# Reshaping a nanobody against the phosphocarrier protein HPr

The target, HPr from Bacillaceae: MIKKQFIVNKETGFARPAILLVSLAHPFASDIFLECRGKRINLKHSPKSIMDIMDLEIKPGTEIYLKAIGADEVQAIEMIKDSLIKNDYVQ

The starting nanobody: QVQLQESGGGLVQAGGSLRLSCVASGRMSSDYVTVWFRQAPGKERKFVAAIEDERTYYAESVKGRFTISRDNAKNTVHLQMNSLKPEDTAVYYCHSVDTVLLRFYWGKGTQVTVSS

Co-folded model of the target and the binder:
């Protein structure tokens, strides 16, 4: 199990980050979760996952966590982290 | 719309090489992520390699033997597989995410068989 913390960067809705997270999580065998304010959302349950993320109303400066459990958990977290940073969604 | 087509699979002896290609039909943005994964009969799928821009990611079991690369002019991602082992035998799949348009695609896979 690997868990990583992020601080959300400039963002007006979190819709694009939510879609990116769900899309990038899809090919990995691991279970991958977004955690925010004590709520945990499985990223593999699209499209429900996207709606659940949007219901969190994540804003700039919000702390979020990505958690992965499975054989490819390390690669999943590292790739998703790098993509979030590249797209300026997190610090 | 955009579809992915894997090719380059086949039968090869242990120690040999194969080059897989993942070709997108249609126009992809210049910024997309591609992931190769594989699945052997009766086994869970396993991550193999991924590429975003110049960043590459490899499973430990293939590091040093496999190389992922991208040819944006042809919307193609390659997986060069060297020093192949019988345990590399699987169907190899590519999955791509266009990070500008936020669309994702997957292929039907290509068989790789490595004999002793």
């Amino acid at each position: 199990m690997i868990k990583k913390q992020f601080i959300v960067n400039k963002e007006t809705g979190f819709a694009r980050p939510a879609i990116l997270l769900v899309s990038l999580a899809h090919p990995f065998a691991s279970d991958i979760f977004l955690e925010c304010r004590g709520k945990r959302i499985n990223l593999k349950h699209s499209p429900k996952s996207i709606m659940d993320i949007m219901d969190l109303e994540i804003k700039p400066g919000t702390e979020i966590y990505l958690k992965a459990i499975g054989a490819d958990e390390v690669q999943a977290i590292e790739m998703i982290k790098d993509s979030l940073i590249k797209n300026d969604y997190v610090q | 719309q955009v579809q992915l087509q894997e090719s380059g699979g086949g039968l090869v002896q242990a120690g040999g090489s194969l080059r897989l290609s993942c070709v997108a039909s249609g126009r992809m943005s210049s910024d997309y992520v591609t992931v190769w994964f594989r699945q052997a009969p009766g086994k869970e799928r396993k991550f193999v390699a991924a590429i975003e821009d110049e960043r590459t990611y490899y499973a430990e079991s293939v590091k040093g033997r496999f190389t992922i690369s991208r040819d944006n002019a042809k919307n193609t991602v390659h997986l060069q597989m060297n020093s192949l082992k019988p345990e590399d035998t699987a169907v190899y799949y590519c999955h791509s995410v266009d990070t500008v348009l936020l669309r994702f695609y997957w292929g039907k896979g290509t068989q790789v068989t490595v004999s002793s």

The site was mostly helical. One HPr stretch supplied Arg16, Ile19, Leu20, Ser23, Leu24 and His26, leading into a loop with Pro27 and Phe28. Another supplied Gln75, Glu78, Met79, Asp82, Ser83, Lys86 and Asn87. The nanobody's CDR3 lay along the first, and its CDR2 along the second.

Every structure and effect on binding here was computed from a model of the interface, not measured. Numbering is sequential along each chain, with no antibody scheme. Each trial changed the baseline, the best design up to that point.

## D53T

Taken on its own, D53T appeared to disfavor predicted binding. Asp53, in CDR2, had packed against HPr's Lys86 and formed a salt bridge with it. Threonine offered only a hydrogen bond, probably a poor substitute for the charge pair. Asp53 stayed.

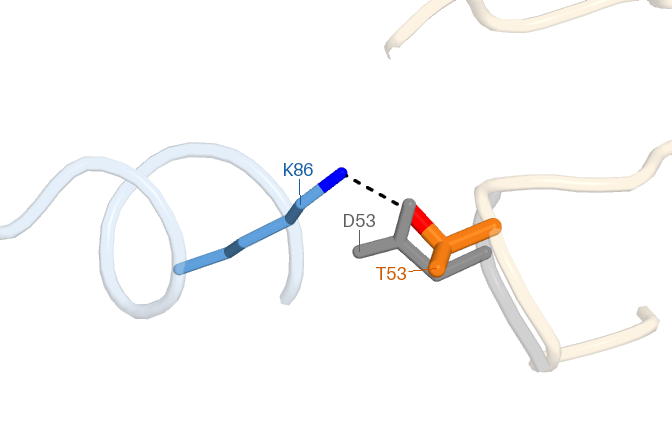
D53T beside Lys86, with the old side chain gray, the new one orange and target residues blue. The close-ups each come from a single predicted structure, whose polar contacts are dashed; the description keeps to bonds found in a majority of the models.

## D31N and E52Q

The predicted interface with D31N and E52Q was likely better than the baseline's. In CDR1, position 31 traded its salt bridge to HPr's Lys86 for simple packing. In CDR2, Gln52 kept glutamate's hydrogen bond and packing with the target's Ser83, but left Lys86.

Shedding negative charge near an acid-rich helix may have helped, though neither replacement was tested alone. Both entered the baseline.

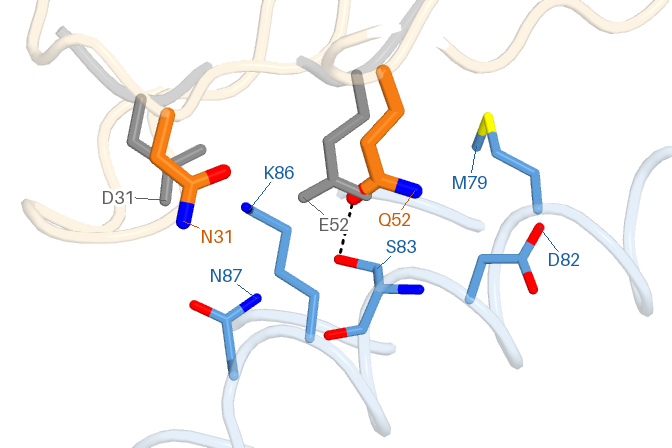
E52Q and D31N with the target's Met79, Asp82, Ser83, Lys86 and Asn87.

## L102F

Introducing L102F was expected to raise binding. Leu102, in CDR3, had rested on HPr's Arg16, Ile19 and Leu20, and phenylalanine kept the first two. Elsewhere, the binder's Thr99 reached the target's Asn87, while its Val33 lost contact.

A flat aromatic ring can lie well against an arginine, which may explain the gain. Phe102 was carried forward.

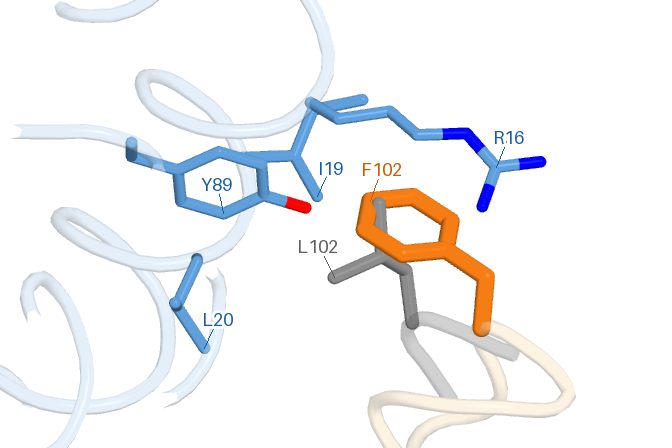
L102F with the target's Arg16, Ile19, Leu20 and Tyr89.

## V97Y

By itself, V97Y appeared to favor binding in the model. Val97, in CDR3, had only grazed HPr's Leu20, Ser23 and Leu24. Tyrosine packed against Ser23 and Leu24 and hydrogen-bonded to the Ser23 backbone.

The longer side chain seemed to fill a gap while adding a polar anchor. Tyr97 joined the baseline.

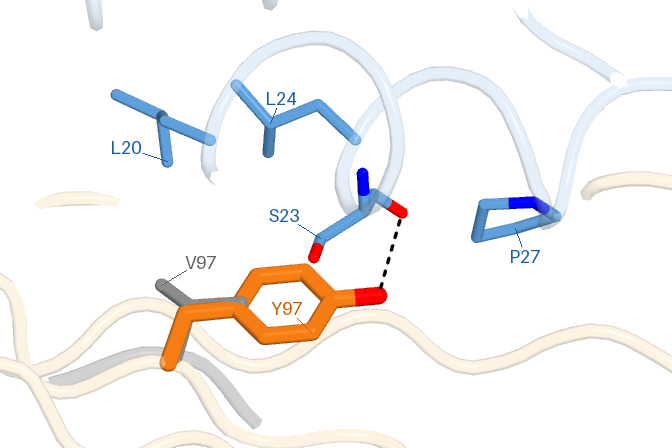
V97Y with the target's Leu20, Ser23, Leu24 and Pro27.

## F104I

The modelled interface for F104I was much worse than the baseline's. Phe104, in CDR3, had covered HPr's Ile19, Leu20 and Ser23, whereas isoleucine just brushed Ile19 and Ser23. The binder's Thr99 also lost Leu20. Isoleucine is hydrophobic too, but apparently lacked the ring's reach, so Phe104 remained.

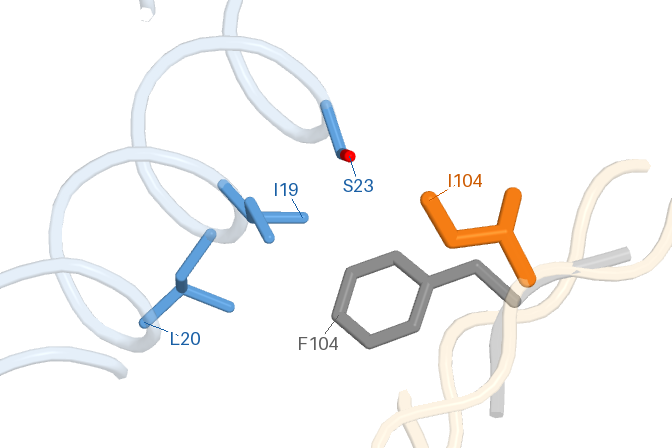
F104I with the target's Ile19, Leu20 and Ser23.

## F102L

Reverting with F102L was predicted to lower binding sharply. Leucine touched HPr's Leu20 as well as Arg16 and Ile19, yet the binder's Tyr97 and framework Phe47 lost hydrogen bonds to the target backbone. The ring may therefore have helped seat the wider interface, and it was kept.

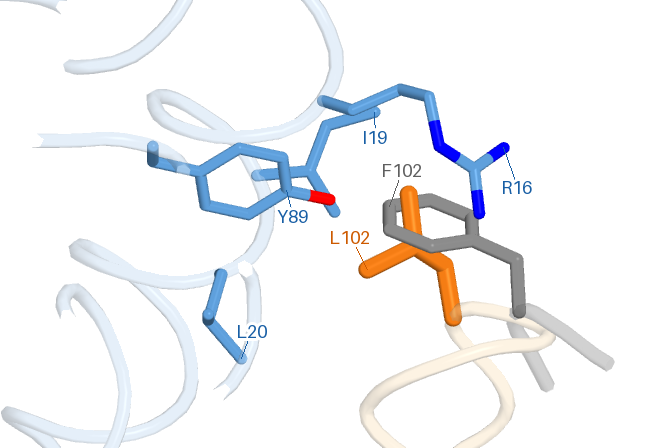
F102L with the target's Arg16, Ile19, Leu20 and Tyr89.

## H95R and F104I

Together, H95R and F104I appeared to disfavor predicted binding strongly. In CDR3, Arg95 kept histidine's packing on HPr's His26 and added a hydrogen bond, but Ile104 merely skimmed Ser23. Since F104I alone had already cost heavily, arginine's own effect remained unclear. Neither was retained.

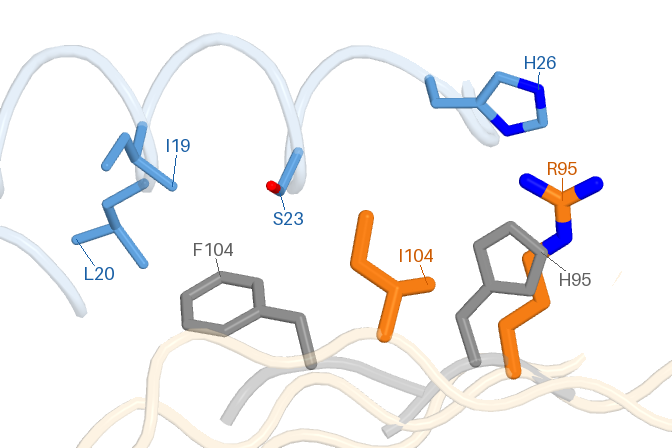
F104I and H95R with the target's Ile19, Leu20, Ser23 and His26.

## D53Q and F102E

With D53Q and F102E, the computed interface fell far below the baseline's. The model could not place the nanobody reliably, so there were no new contacts to read. The pair removed both the charge facing HPr's Lys86 and the ring on its Arg16 and Ile19. Either loss could have mattered, and both replacements were dropped.

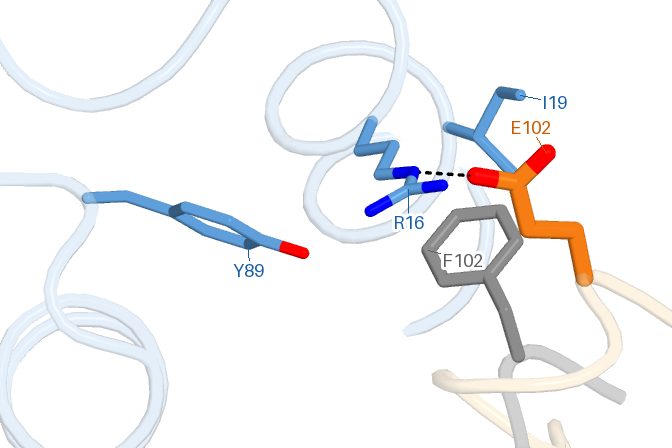
F102E with the target's Arg16, Ile19 and Tyr89.

## R55S and Y97V

Introducing R55S and Y97V was expected to weaken binding greatly. Arg55, in CDR2, had formed salt bridges with HPr's Glu78 and Asp82, while the short serine found no lasting partner. Val97 touched only the target's Ser23, without the backbone hydrogen bond.

The earlier trial at position 97 suggested that losing tyrosine contributed, but serine's share was unknown. The baseline stood.

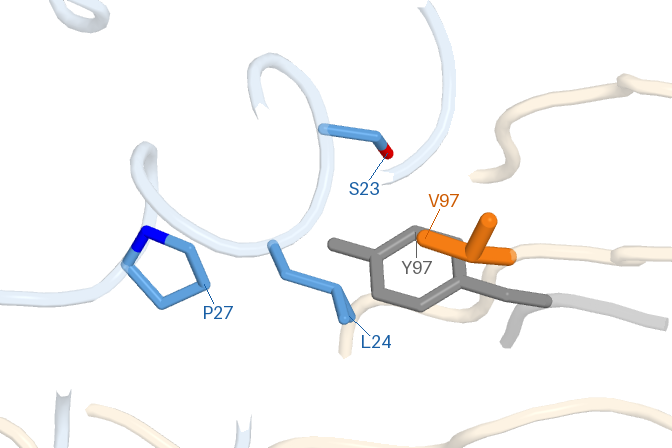
Y97V with the target's Ser23, Leu24 and Pro27.

## Q52R

On its own, Q52R appeared highly unfavorable for modelled binding. Glutamine's hydrogen bond to HPr's Ser83 vanished, and arginine lay against Asp82 and Lys86 instead. That put two positive charges close together, and the binder's Asp53 stopped packing on Lys86. Repulsion and bulk were plausible causes, and Gln52 stayed.

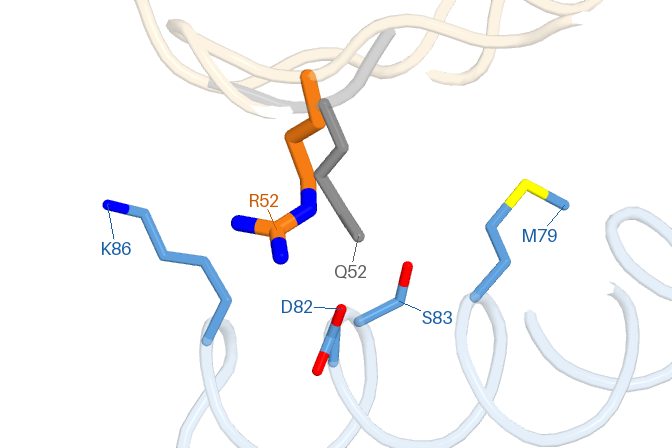
Q52R with the target's Met79, Asp82, Ser83 and Lys86.

## Y58Q and F102Y

The predicted interface for Y58Q with F102Y was far poorer than the baseline's. In CDR2, Tyr58 had made a backbone hydrogen bond to HPr's Gln75, which glutamine scarcely touched. Tyr102 stayed on the target's Arg16 and hydrogen-bonded to Tyr89, but left Ile19.

The hydroxyl may have drawn the ring off its hydrophobic partner, although the two effects could not be separated. Both were discarded.

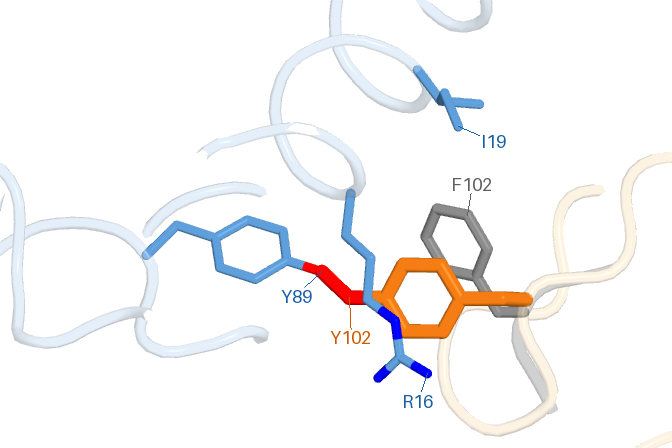
F102Y with the target's Arg16, Ile19 and Tyr89.

## F102D and F104N

Making F102D and F104N was predicted to reduce binding steeply. Asp102 formed a salt bridge with HPr's Arg16, and Asn104 a hydrogen bond with Ser23. However, the packing of both rings disappeared, as did hydrogen bonds from the binder's Phe47 and Tyr97.

Polar contacts apparently could not repay uncovering the target's Ile19 and Leu20. Both phenylalanines remained.

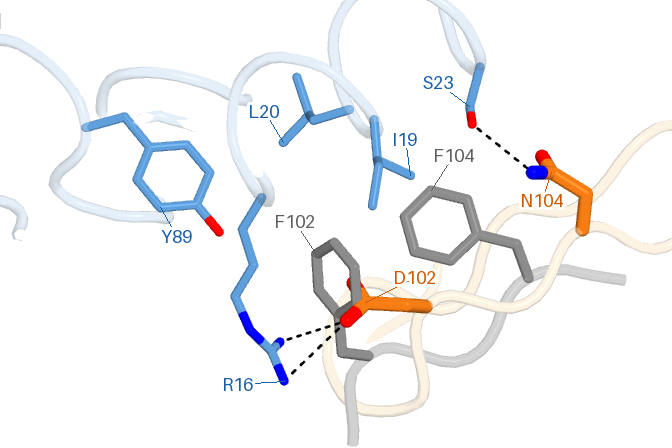
F104N and F102D with the target's Arg16, Ile19, Leu20, Ser23 and Tyr89.

## N31F

Taken alone, N31F appeared to disfavor computed binding by a wide margin. Both asparagine and phenylalanine made only glancing contact with HPr's Lys86. The binder's framework Arg45 lost a hydrogen bond to the target's His26, but the contacts did not really explain so large a drop. Asn31 was kept.

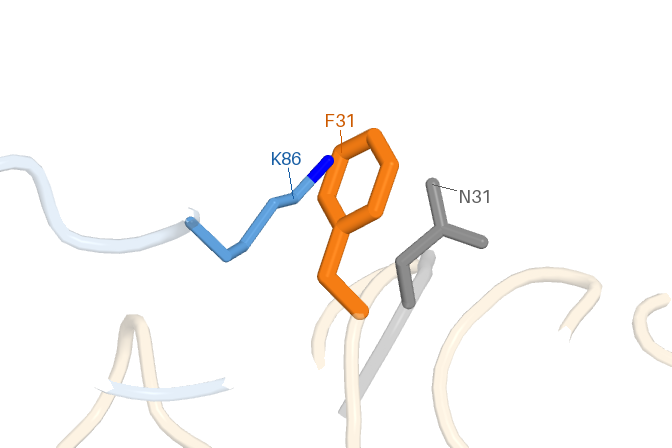
N31F beside the target's Lys86.

## F104V

The modelled interface for F104V was much weaker than the baseline's. Valine hardly reached HPr's Ser23 and left Ile19 and Leu20. The binder's Tyr97, Thr99 and Phe102 each lost a contact too, suggesting that the ring supported its CDR3 neighbors. Phe104 stayed.

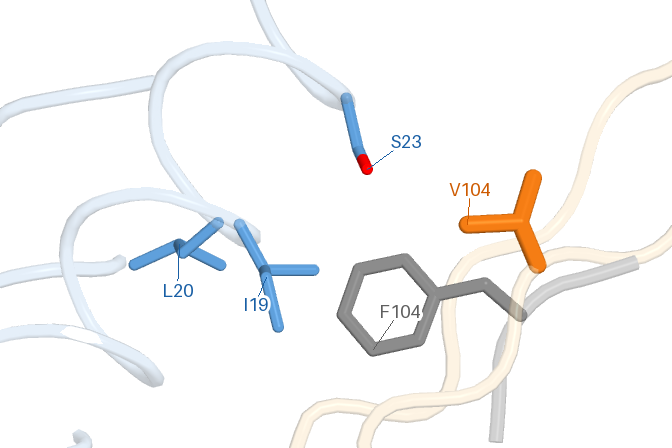
F104V with the target's Ile19, Leu20 and Ser23.

## Y57R

Introducing Y57R was expected to lower binding. Tyr57, in CDR2, had packed on HPr's Glu78 and Met79 and hydrogen-bonded to Asp82. With arginine, the nanobody took a different pose, in which Arg57 contacted the target's Met54 and formed salt bridges with Asp55 and Glu57.

Tyrosine may thus have helped hold the original orientation, and it was retained.

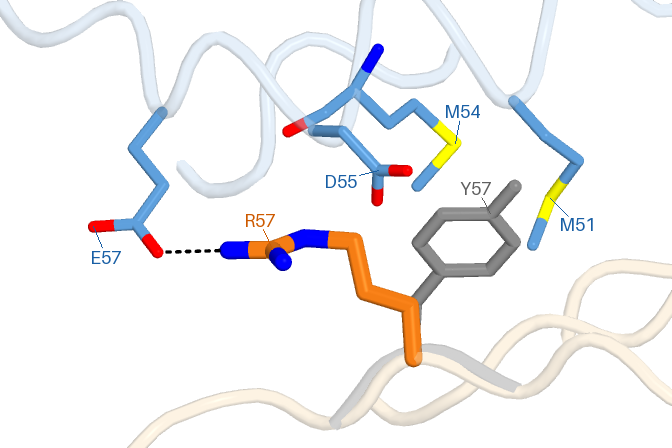
Y57R, with the old binder laid onto the new pose, near the target's Met51, Met54, Asp55 and Glu57.

## F102N

In isolation, F102N appeared very damaging to predicted binding. Without the ring on HPr's Arg16 and Ile19, no dependable pose emerged. A small polar amide presumably could not cover that surface, so the baseline was unchanged.

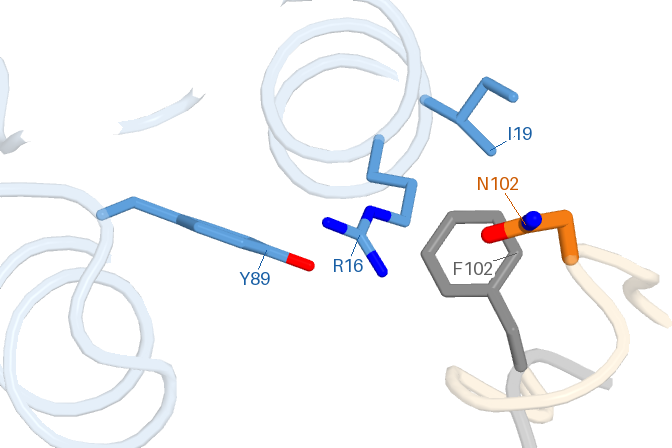
F102N with the target's Arg16, Ile19 and Tyr89.

## The resulting design and what HPr asked of it

The best design carried D31N, E52Q, V97Y and L102F. Its interface was modelled with confidence, and its predicted binding was far better than the start's.

Its sequence: QVQLQESGGGLVQAGGSLRLSCVASGRMSSNYVTVWFRQAPGKERKFVAAIQDERTYYAESVKGRFTISRDNAKNTVHLQMNSLKPEDTAVYYCHSYDTVLFRFYWGKGTQVTVSS

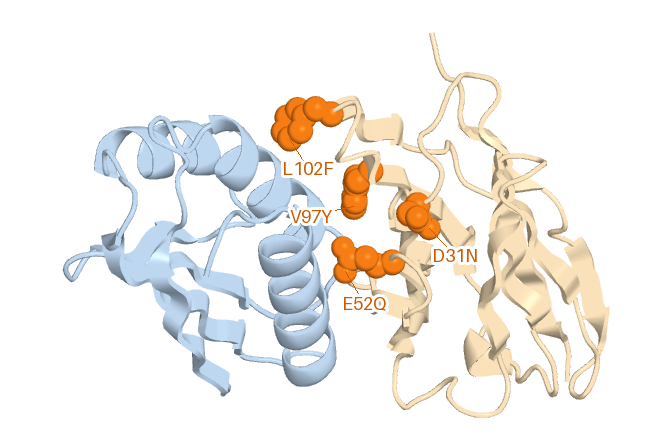
The final complex, with the target pale blue, the binder pale orange and side chains that differ from the start as orange spheres.

The predictions favored aromatic side chains in CDR3: Phe102 on HPr's Arg16 and Ile19, Phe104 across Ile19, Leu20 and Ser23, and Tyr97 on Ser23 and Leu24. The binder's framework Phe37, Arg45 and Phe47, never varied, held the target's His26 to Phe28.

On the other helix, the preferred CDR2 matched charges and hydrogen bonds. Its Asp53 faced the target's Lys86, Gln52 met Ser83, Arg55 paired with Glu78 and Asp82, and Tyr57 lay over Met79. Support for Gln52 over glutamate, and for Arg55, came only from paired replacements.

The predictions argued against smaller or polar substitutes for the CDR3 rings, a positive charge at binder position 52, arginine at 57 and phenylalanine at 31. A new salt bridge or hydrogen bond seldom seemed worth the packing it displaced.